# Designing a minibinder against the DinB protein of Candidatus Thorarchaeota

## The starting design and how it sits

The target is damage-inducible protein DinB from Candidatus Thorarchaeota, possibly one domain of it. The binder is a minibinder of 74 residues.

Target sequence: MMSCIEMLFDHNLACREPLLQALEQMSRDRLLDDLGVGKGSIRNILAHLVNTERYWISVLDESEPEYIEPASLNDVQSIRTIWSKIHEKTRDFIANLNDVKLHHVKSVSWGNQTVSFTVAKALLHMINHETHHRGLLAGLMRLEGIEPPDFNML

Starting design: GFDLSGFTADNLDEYLEELVHYFATKGPGYDDDELRAYLRIMADIVGYTEDEYDDLVNDFLNALSEEMIDLFVN

Predicted starting complex, target first:
């Protein structure tokens, strides 16, 4: 189980820099433009990926989440910088995991709801969530006239 | 903290939306006593009865749940 999770995280990580380099072709105005779908803009989707990764790691390692308002991230370089910092925390957490710890159950309270899940399920959510939004970004990049990188694992 | 200095009965919905975001971005570690204290202050300024305050709390917690799902699940 752990080796498959690590392989999926490594692929997500390998996709990030090619994605960000391709998005550097985009003017700031286009990066920030409200597209009327999803999270609003390409910048908002990227900020959402950063915030989601940080949030779920903070749940799993029981630390305080560091929410970053999307409006504070206004170019690709600022996104690259903060995402690299968040990834270091993710990498450190993953380095201390094993198959036993993957079966541990965590819970969160969201207002009037309590949700329970295994560490493995939270990590798989993070992996799948990034893949889902990366597919959306690839579509939006094509609409903006930018060919997205090849994101296939094979 | 959250700033209520501009709050009046006329801008309740705007302040509730901002307060939902404030607590949603604290994640699962938000302070329930702090949350209820802000809602009590707002309810007192608006002139809510205890039943209206109870409805406000329930509606707020539902909105908080929806915001956290939007921020971190979807």
């Amino acid at each position: 189980m752990m080796s498959c999770i690590e392989m999926l995280f490594d692929h997500n990580l390998a996709c990030r820099e090619p994605l960000l380099q391709a998005l550097e072709q985009m003017s700031r105005d286009r990066l920030l433009d409200d597209l009327g779908v999803g999270k609003g803009s390409i910048r908002n989707i990227l900020a959402h990926l950063v915030n989601t990764e940080r949030y779920w790691i903070s749940v799993l390692d029981e630390s305080e989440p560091e929410y970053i308002e999307p409006a504070s991230l206004n170019d690709v370089q600022s996104i690259r910088t903060i995402w690299s910092k968040i990834h270091e925390k993710t990498r450190d957490f993953i380095a201390n995991l094993n198959d036993v710890k993957l079966h541990h159950v965590k819970s969160v309270s969201w207002g009037n709801q309590t949700v329970s899940f295994t560490v493995a399920k939270a990590l798989l959510h993070m992996i799948n969530h990034e893949t889902h939004h990366r597919g959306l970004l690839a579509g939006l990049m094509r609409l903006e006239g930018i060919e997205p990188p090849d994101f296939n694992m094979l | 903290g959250f700033d209520l200095s501009g709050f009046t009965a006329d801008n309740l919905d705007e302040y509730l939306e901002e307060l939902v975001h404030y607590f949603a971005t604290k994640g699962p570690g938000y302070d329930d006593d702090e949350l209820r204290a802000y809602l009590r202050i707002m309810a007192d300024i608006v002139g809510y009865t205890e039943d209206e305050y109870d409805d406000l709390v329930n509606d707020f917690l539902n909105a908080l749940s929806e915001e956290m799902i939007d921020l971190f699940v979807n």

Both the structures and the outcomes described here were computed, judged at the modelled interface, and never measured in a laboratory.

The starting binder placed its third helix, running from about Leu61 to Val73, along the target. Leu61, Asn62, Leu64 and Ser65 met a target loop and strand around Trp110, Gly111, Asn112 and Gln113. Met68, Ile69 and Val73 packed on the target's Trp110. Phe72 sat against the target's Tyr55 and Tyr67, while Asp70, Leu71 and the terminal Asn74 reached Lys39, His48, His129 and His133. From the binder's first helix, His21 and Thr25 touched the target's Tyr67, and in the loop that follows, Pro28 packed on Tyr55, Val59 and Val108.

## Helix 3 between the strand and Tyr55

The first mutant combined His21 to Tyr with Ser65 to Thr. His21 had packed on the target's Tyr67 and Glu69 and hydrogen-bonded to Glu69; the Ser65 side chain had bonded to the backbone of Trp110 and to Gln113. Together the mutations were predicted to be harmless, with no real change in binding, and the starting design remained the running best. Tyr21 kept its bond to Glu69 but lost Tyr67, while Thr65 swapped its Gln113 bond for ones to Asn112. Both replacements can still hydrogen-bond, which may be why little changed.

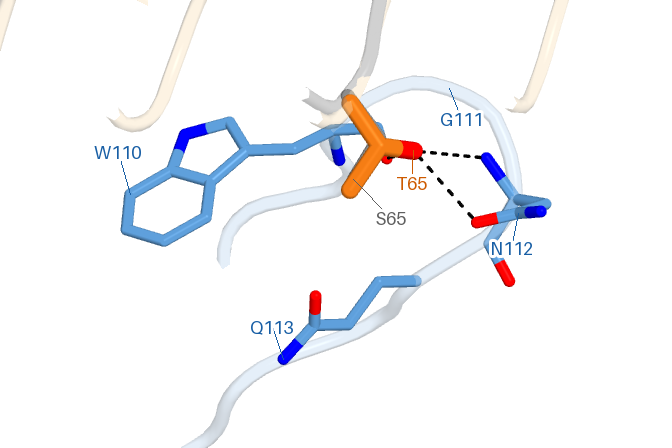
Close-up of Ser65 to Thr, with the old side chain gray, the new one orange, and the target's Trp110, Gly111, Asn112 and Gln113 blue. The close-ups each come from a single predicted structure, whose polar contacts are dashed; the description keeps to bonds found in a majority of the models.

The next mutant carried Asn62 to Leu. Asn62 had made a hydrogen bond to the target's Asn112. Predicted binding was essentially unchanged, so the mutation was not carried forward. Leu62 made only slight contact with Asn112 and could not replace the bond, which suggests that this polar contact contributed little.

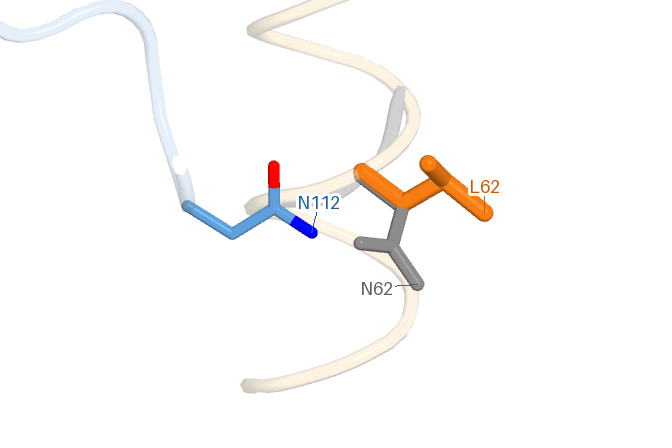
Close-up of Asn62 to Leu beside the target's Asn112.

Phe72 to Tyr came next. Phe72 had packed on the target's Tyr55 and Tyr67, and its backbone had bonded to Trp56. This mutant was predicted to bind better than the starting design and became the running best. Tyr72 packed on Tyr55 and Trp56, and its backbone now bonded to His125 as well as Trp56; the backbone of neighboring Leu71 gained a bond to Thr52. The added backbone bonds may explain the gain, since no bond from the new hydroxyl was seen.

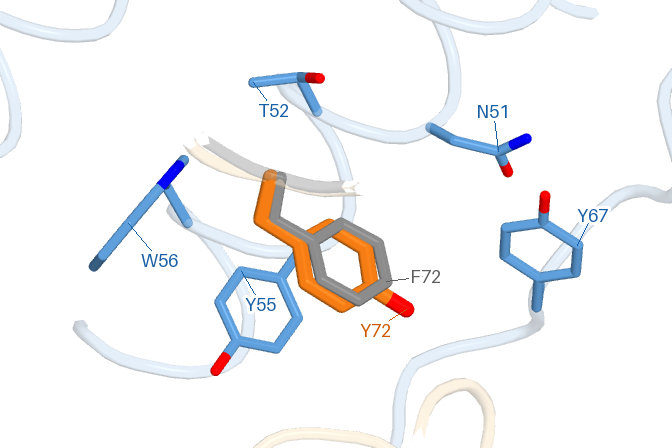
Close-up of Phe72 to Tyr among the target's Asn51, Thr52, Tyr55, Trp56 and Tyr67.

The same position was then changed from Tyr72 to Trp, replacing the contacts just described. This mutation was predicted to be very harmful, and Tyr72 stayed. Trp72 touched more of the target, packing on Asn51, Thr52, Tyr55 and Tyr67, but the backbone bond to His125 disappeared. So did Leu71's bond to Thr52, Ser65's bond to Gln113 and His21's packing on Glu69. The larger ring system was probably too bulky for this site.

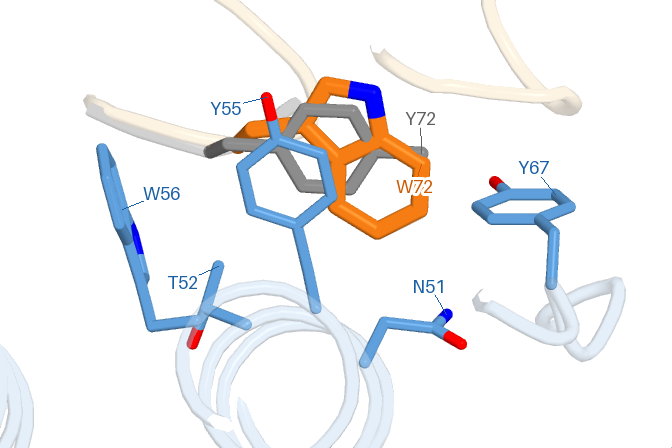
Close-up of Tyr72 to Trp among the target's Asn51, Thr52, Tyr55, Trp56 and Tyr67.

## The loop after helix 1, and position 68

Another mutant joined Pro28 to Gly with Met68 to Tyr. In the running best, Pro28 packed on the target's Val59 and Pro65, and Met68 packed on Trp110. The pair was predicted to strengthen binding and was carried forward as the running best. Gly28 made only faint contact with Ser63 and Glu64, whereas Tyr68 packed on both Tyr55 and Trp110. Tyr72 also regained its packing on Tyr67. The added aromatic contact at position 68 is a plausible source of the gain, but the two mutations were not tested apart.

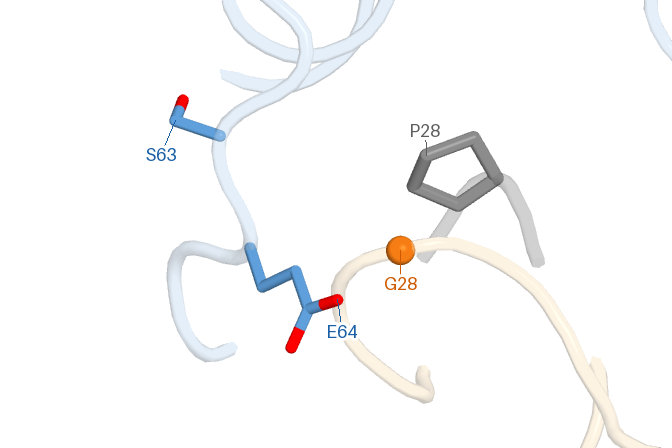
Close-up of Pro28 to Gly near the target's Ser63 and Glu64, with the old binder laid onto the new pose.

Gly27 to Met followed, one position earlier in the same loop. Having no side chain, Gly27 had made little contact with the target's Glu64 and Pro65. This mutant was predicted to bind more tightly and took over as the running best. Met27 packed on Arg54, Tyr55, Pro65 and Tyr67, though Leu71 no longer packed on Tyr67. The likely benefit is a sizeable nonpolar side chain where there had been none.

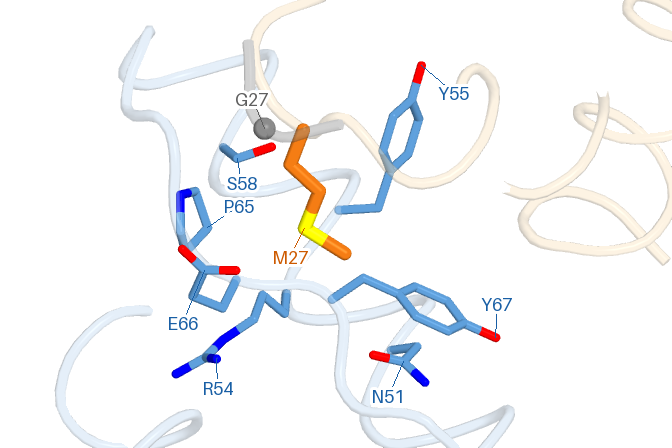
Close-up of Gly27 to Met near the target's Asn51, Arg54, Tyr55, Ser58, Pro65, Glu66 and Tyr67.

The following mutant paired Leu61 to Met with Tyr68 to Lys. Leu61 had packed on the target's Gly111 and Asn112, and Tyr68 on Tyr55 and Trp110. Together they were predicted to weaken binding, so both were dropped. Met61 kept the same two neighbors, while Lys68 held on to Trp110 but lost Tyr55. Losing the aromatic ring at position 68 is the likelier cause, although the pair leaves this unproven.

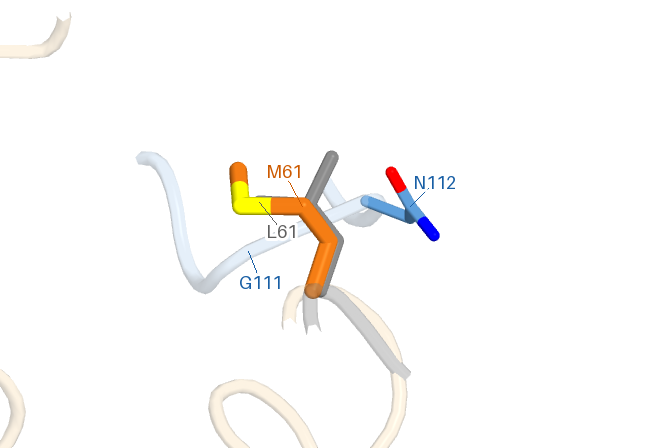
Close-up of Leu61 to Met against the target's Gly111 and Asn112.

## The end of the binder, near Lys39 and the histidines

At the binder's last residue, Asn74 was changed to Ser. The backbone of Asn74 had bonded to the target's His48, His129 and His133. The mutation was predicted to be neutral, and the running best stood. All three bonds survived, as might be expected when the backbone makes them and not the side chain.

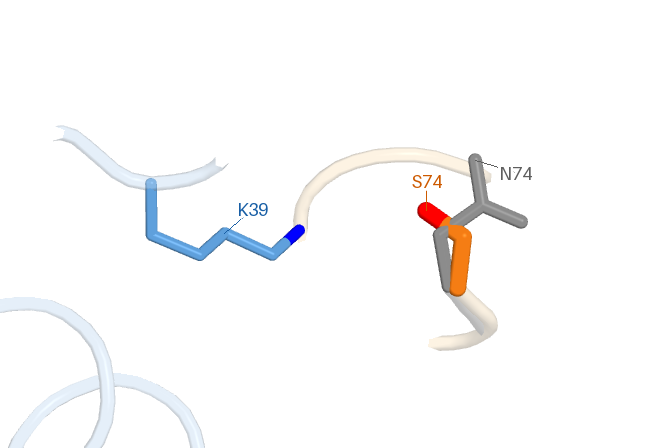
Close-up of Asn74 to Ser, with the target's Lys39 drawn.

Asp70 to Trp was examined next. Asp70 had formed a salt bridge with the target's Lys39, along with a backbone hydrogen bond to the same residue. Predicted binding held level, and Asp70 was retained. Trp70 kept the backbone bond and packed on Gly38 and Lys39. Ser65 shifted as well, bonding to Gln113 in place of the backbones of Trp110 and Asn112. Packing by the large side chain may have offset the lost salt bridge.

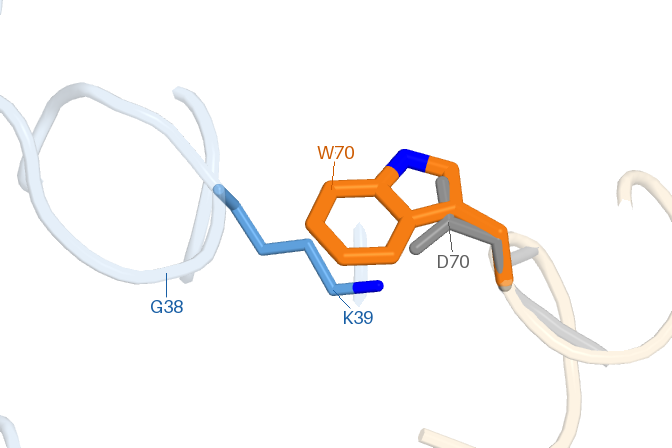
Close-up of Asp70 to Trp beside the target's Gly38 and Lys39.

Asn74 was then changed to Gln, starting from the same three backbone bonds to the target's histidines. This mutant, too, was predicted to bind about as well as the running best, which was left unchanged. The bonds to His48, His129 and His133 all remained, again consistent with a side chain that matters little here.

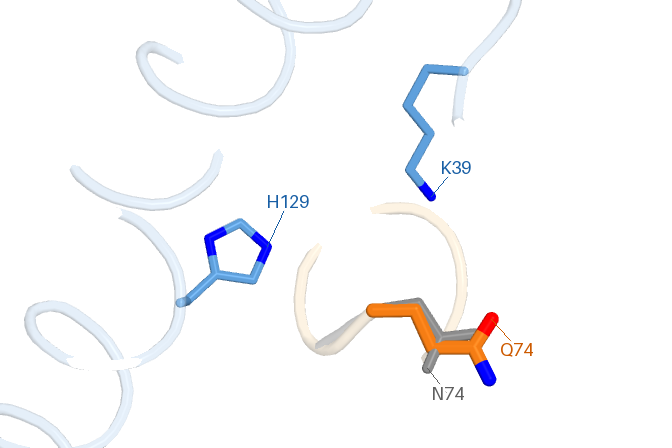
Close-up of Asn74 to Gln near the target's Lys39 and His129.

A further mutant took Asp70 to Gln, giving up the negative charge that had faced the target's Lys39. The change was predicted to be harmless but no improvement, so Asp70 stayed. Gln70 lost the salt bridge and kept the backbone bond to Lys39. The charge pairing therefore seems to have added little.

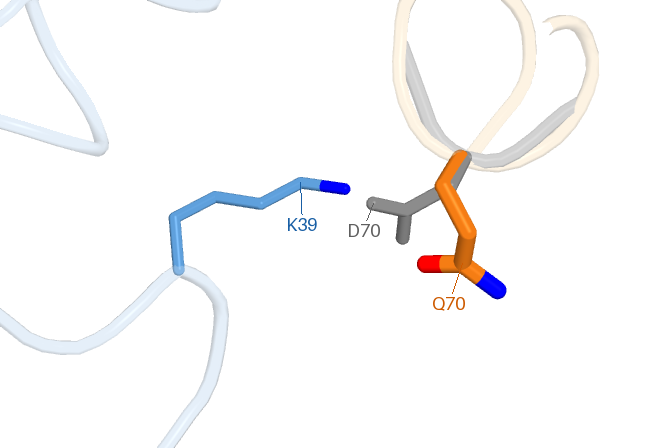
Close-up of Asp70 to Gln beside the target's Lys39.

Leu71 to Val altered a residue whose backbone had bonded to the target's His48 and Thr52. The mutant was predicted to bind worse, and Leu71 was kept. Val71 packed on Tyr67 and retained the bond to His48, but the one to Thr52 was gone, and Tyr68 no longer packed on Tyr55. The smaller side chain may have unsettled this part of the helix, at a cost its new packing did not repay.

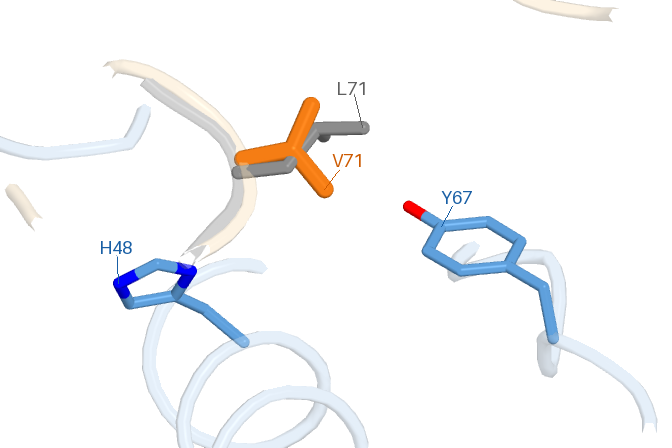
Close-up of Leu71 to Val near the target's His48 and Tyr67.

Next came Leu64 to Lys together with Tyr72 to Arg. Leu64 had packed on the target's Gly111; Tyr72 had packed on Tyr55 and Tyr67, with backbone bonds to Trp56 and His125. The double mutant was predicted to bind far more weakly and was rejected. Its modelled placement was too uncertain for any new contacts to be read. Replacing two largely nonpolar side chains with positively charged ones is a reasonable explanation, but the share of each is unknown.

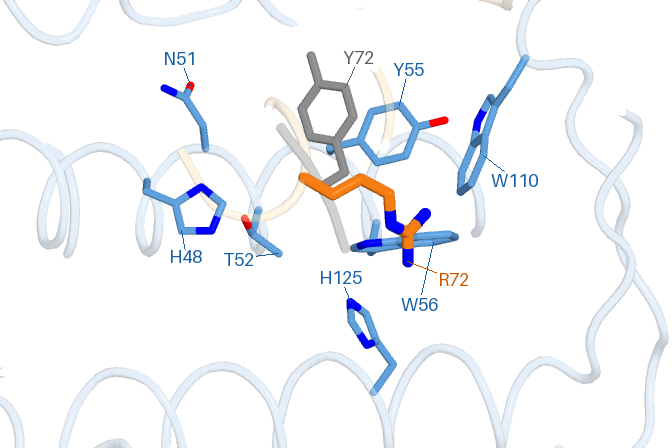
Close-up of Tyr72 to Arg, laid onto the earlier design's pose, with the target's His48, Asn51, Thr52, Tyr55, Trp56, Trp110 and His125.

## Helix 3 at Asn112, and the loop again

Asn62 to Asp revisited the hydrogen bond to the target's Asn112. No meaningful change in binding was predicted, and Asn62 remained in the running best. Asp62 still bonded to Asn112, so the added negative charge appears to have been tolerated.

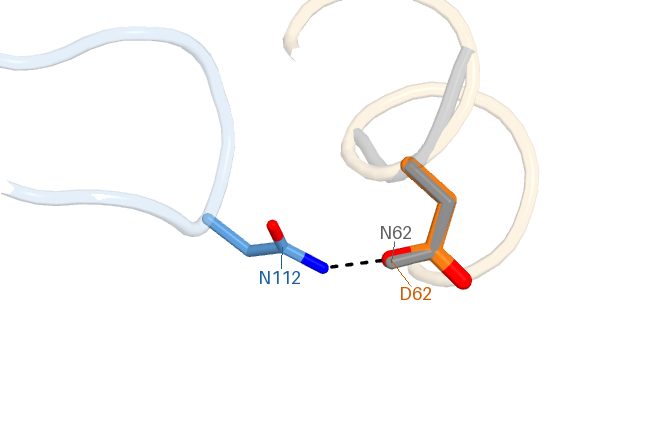
Close-up of Asn62 to Asp beside the target's Asn112.

Ser65 to Asn changed a side chain that had bonded to the backbones of the target's Trp110 and Asn112 and to the Asn112 side chain, while packing on Gln113. Binding was predicted to be much the same, and Ser65 was kept. Asn65 preserved the bond to Trp110 and the packing on Gln113 but lost both bonds to Asn112. Those two bonds were apparently not critical.

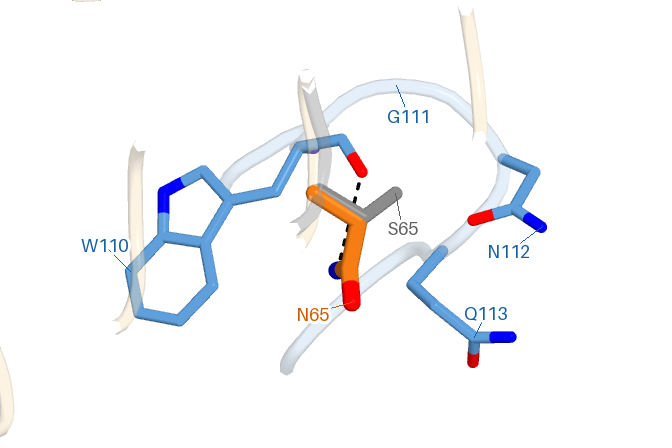
Close-up of Ser65 to Asn near the target's Trp110, Gly111, Asn112 and Gln113.

Met27 to Arg returned to the loop, where Met27 had packed on the target's Arg54, Tyr55, Pro65 and Tyr67. This mutation was predicted to be harmful, so Met27 stayed. Arg27 formed a salt bridge with Glu64 and packed on it, but all four earlier contacts were lost, as was Leu71's backbone bond to Thr52. The new charge pairing probably did not make up for the lost nonpolar packing.

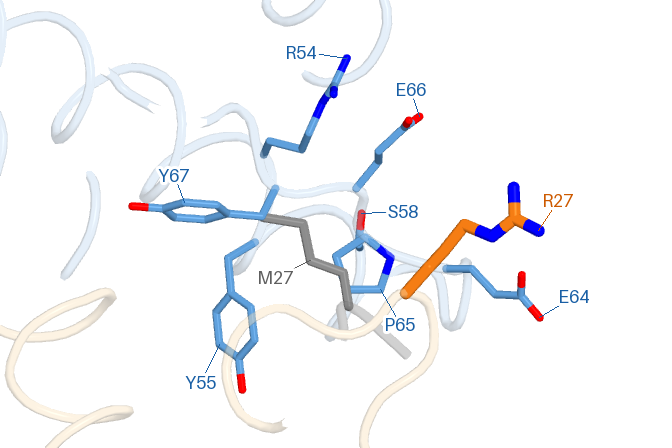
Close-up of Met27 to Arg near the target's Arg54, Tyr55, Ser58, Glu64, Pro65, Glu66 and Tyr67.

The best design overall was therefore the one carrying Gly27 to Met, Pro28 to Gly, Met68 to Tyr and Phe72 to Tyr. It was predicted to bind far better than the starting design.

Final design: GFDLSGFTADNLDEYLEELVHYFATKMGGYDDDELRAYLRIMADIVGYTEDEYDDLVNDFLNALSEEYIDLYVN

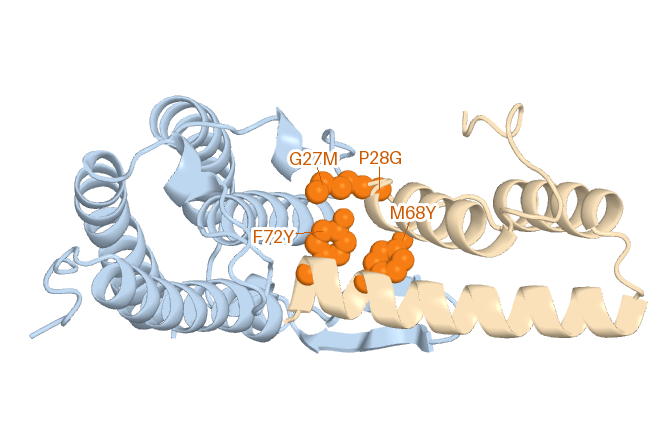
The whole final complex, with the target pale blue, the binder pale orange, and the side chains that differ from the start shown as orange spheres.

## What this target wants from a binder

The predictions favor a binder that fills the surface around the target's Tyr55, Tyr67 and Trp110 with well-sized aromatic and nonpolar side chains. Position 72 was the most sensitive: Tyr was favored over Phe, and Trp was strongly disfavored. Arg there also appeared in a much weaker mutant, though alongside Lys at position 64. Position 27 favored Met, which reached Tyr55 and Tyr67, over both Gly and Arg. Position 71 favored Leu over the smaller Val.

At position 68 the predictions lean toward Tyr, which can touch both Tyr55 and Trp110. That advice is less certain, because Tyr arrived with Gly28 and Lys was tried only with Met61.

Other positions were forgiving. Position 62 accepted Asn, Leu or Asp; position 70 accepted Asp, Trp or Gln; position 74 accepted Asn, Ser or Gln. Position 65 accepted Ser or Asn, and also Thr when paired with Tyr21. At 70 and 74, the backbone bonds to the target persisted whatever the side chain.

What the predictions advise against is extra bulk at position 72, and trading nonpolar packing for charge at position 27. A new salt bridge did not rescue the latter, and losing the one at position 70 cost nothing noticeable. On this surface, shape and nonpolar contact seem a better investment than added charge.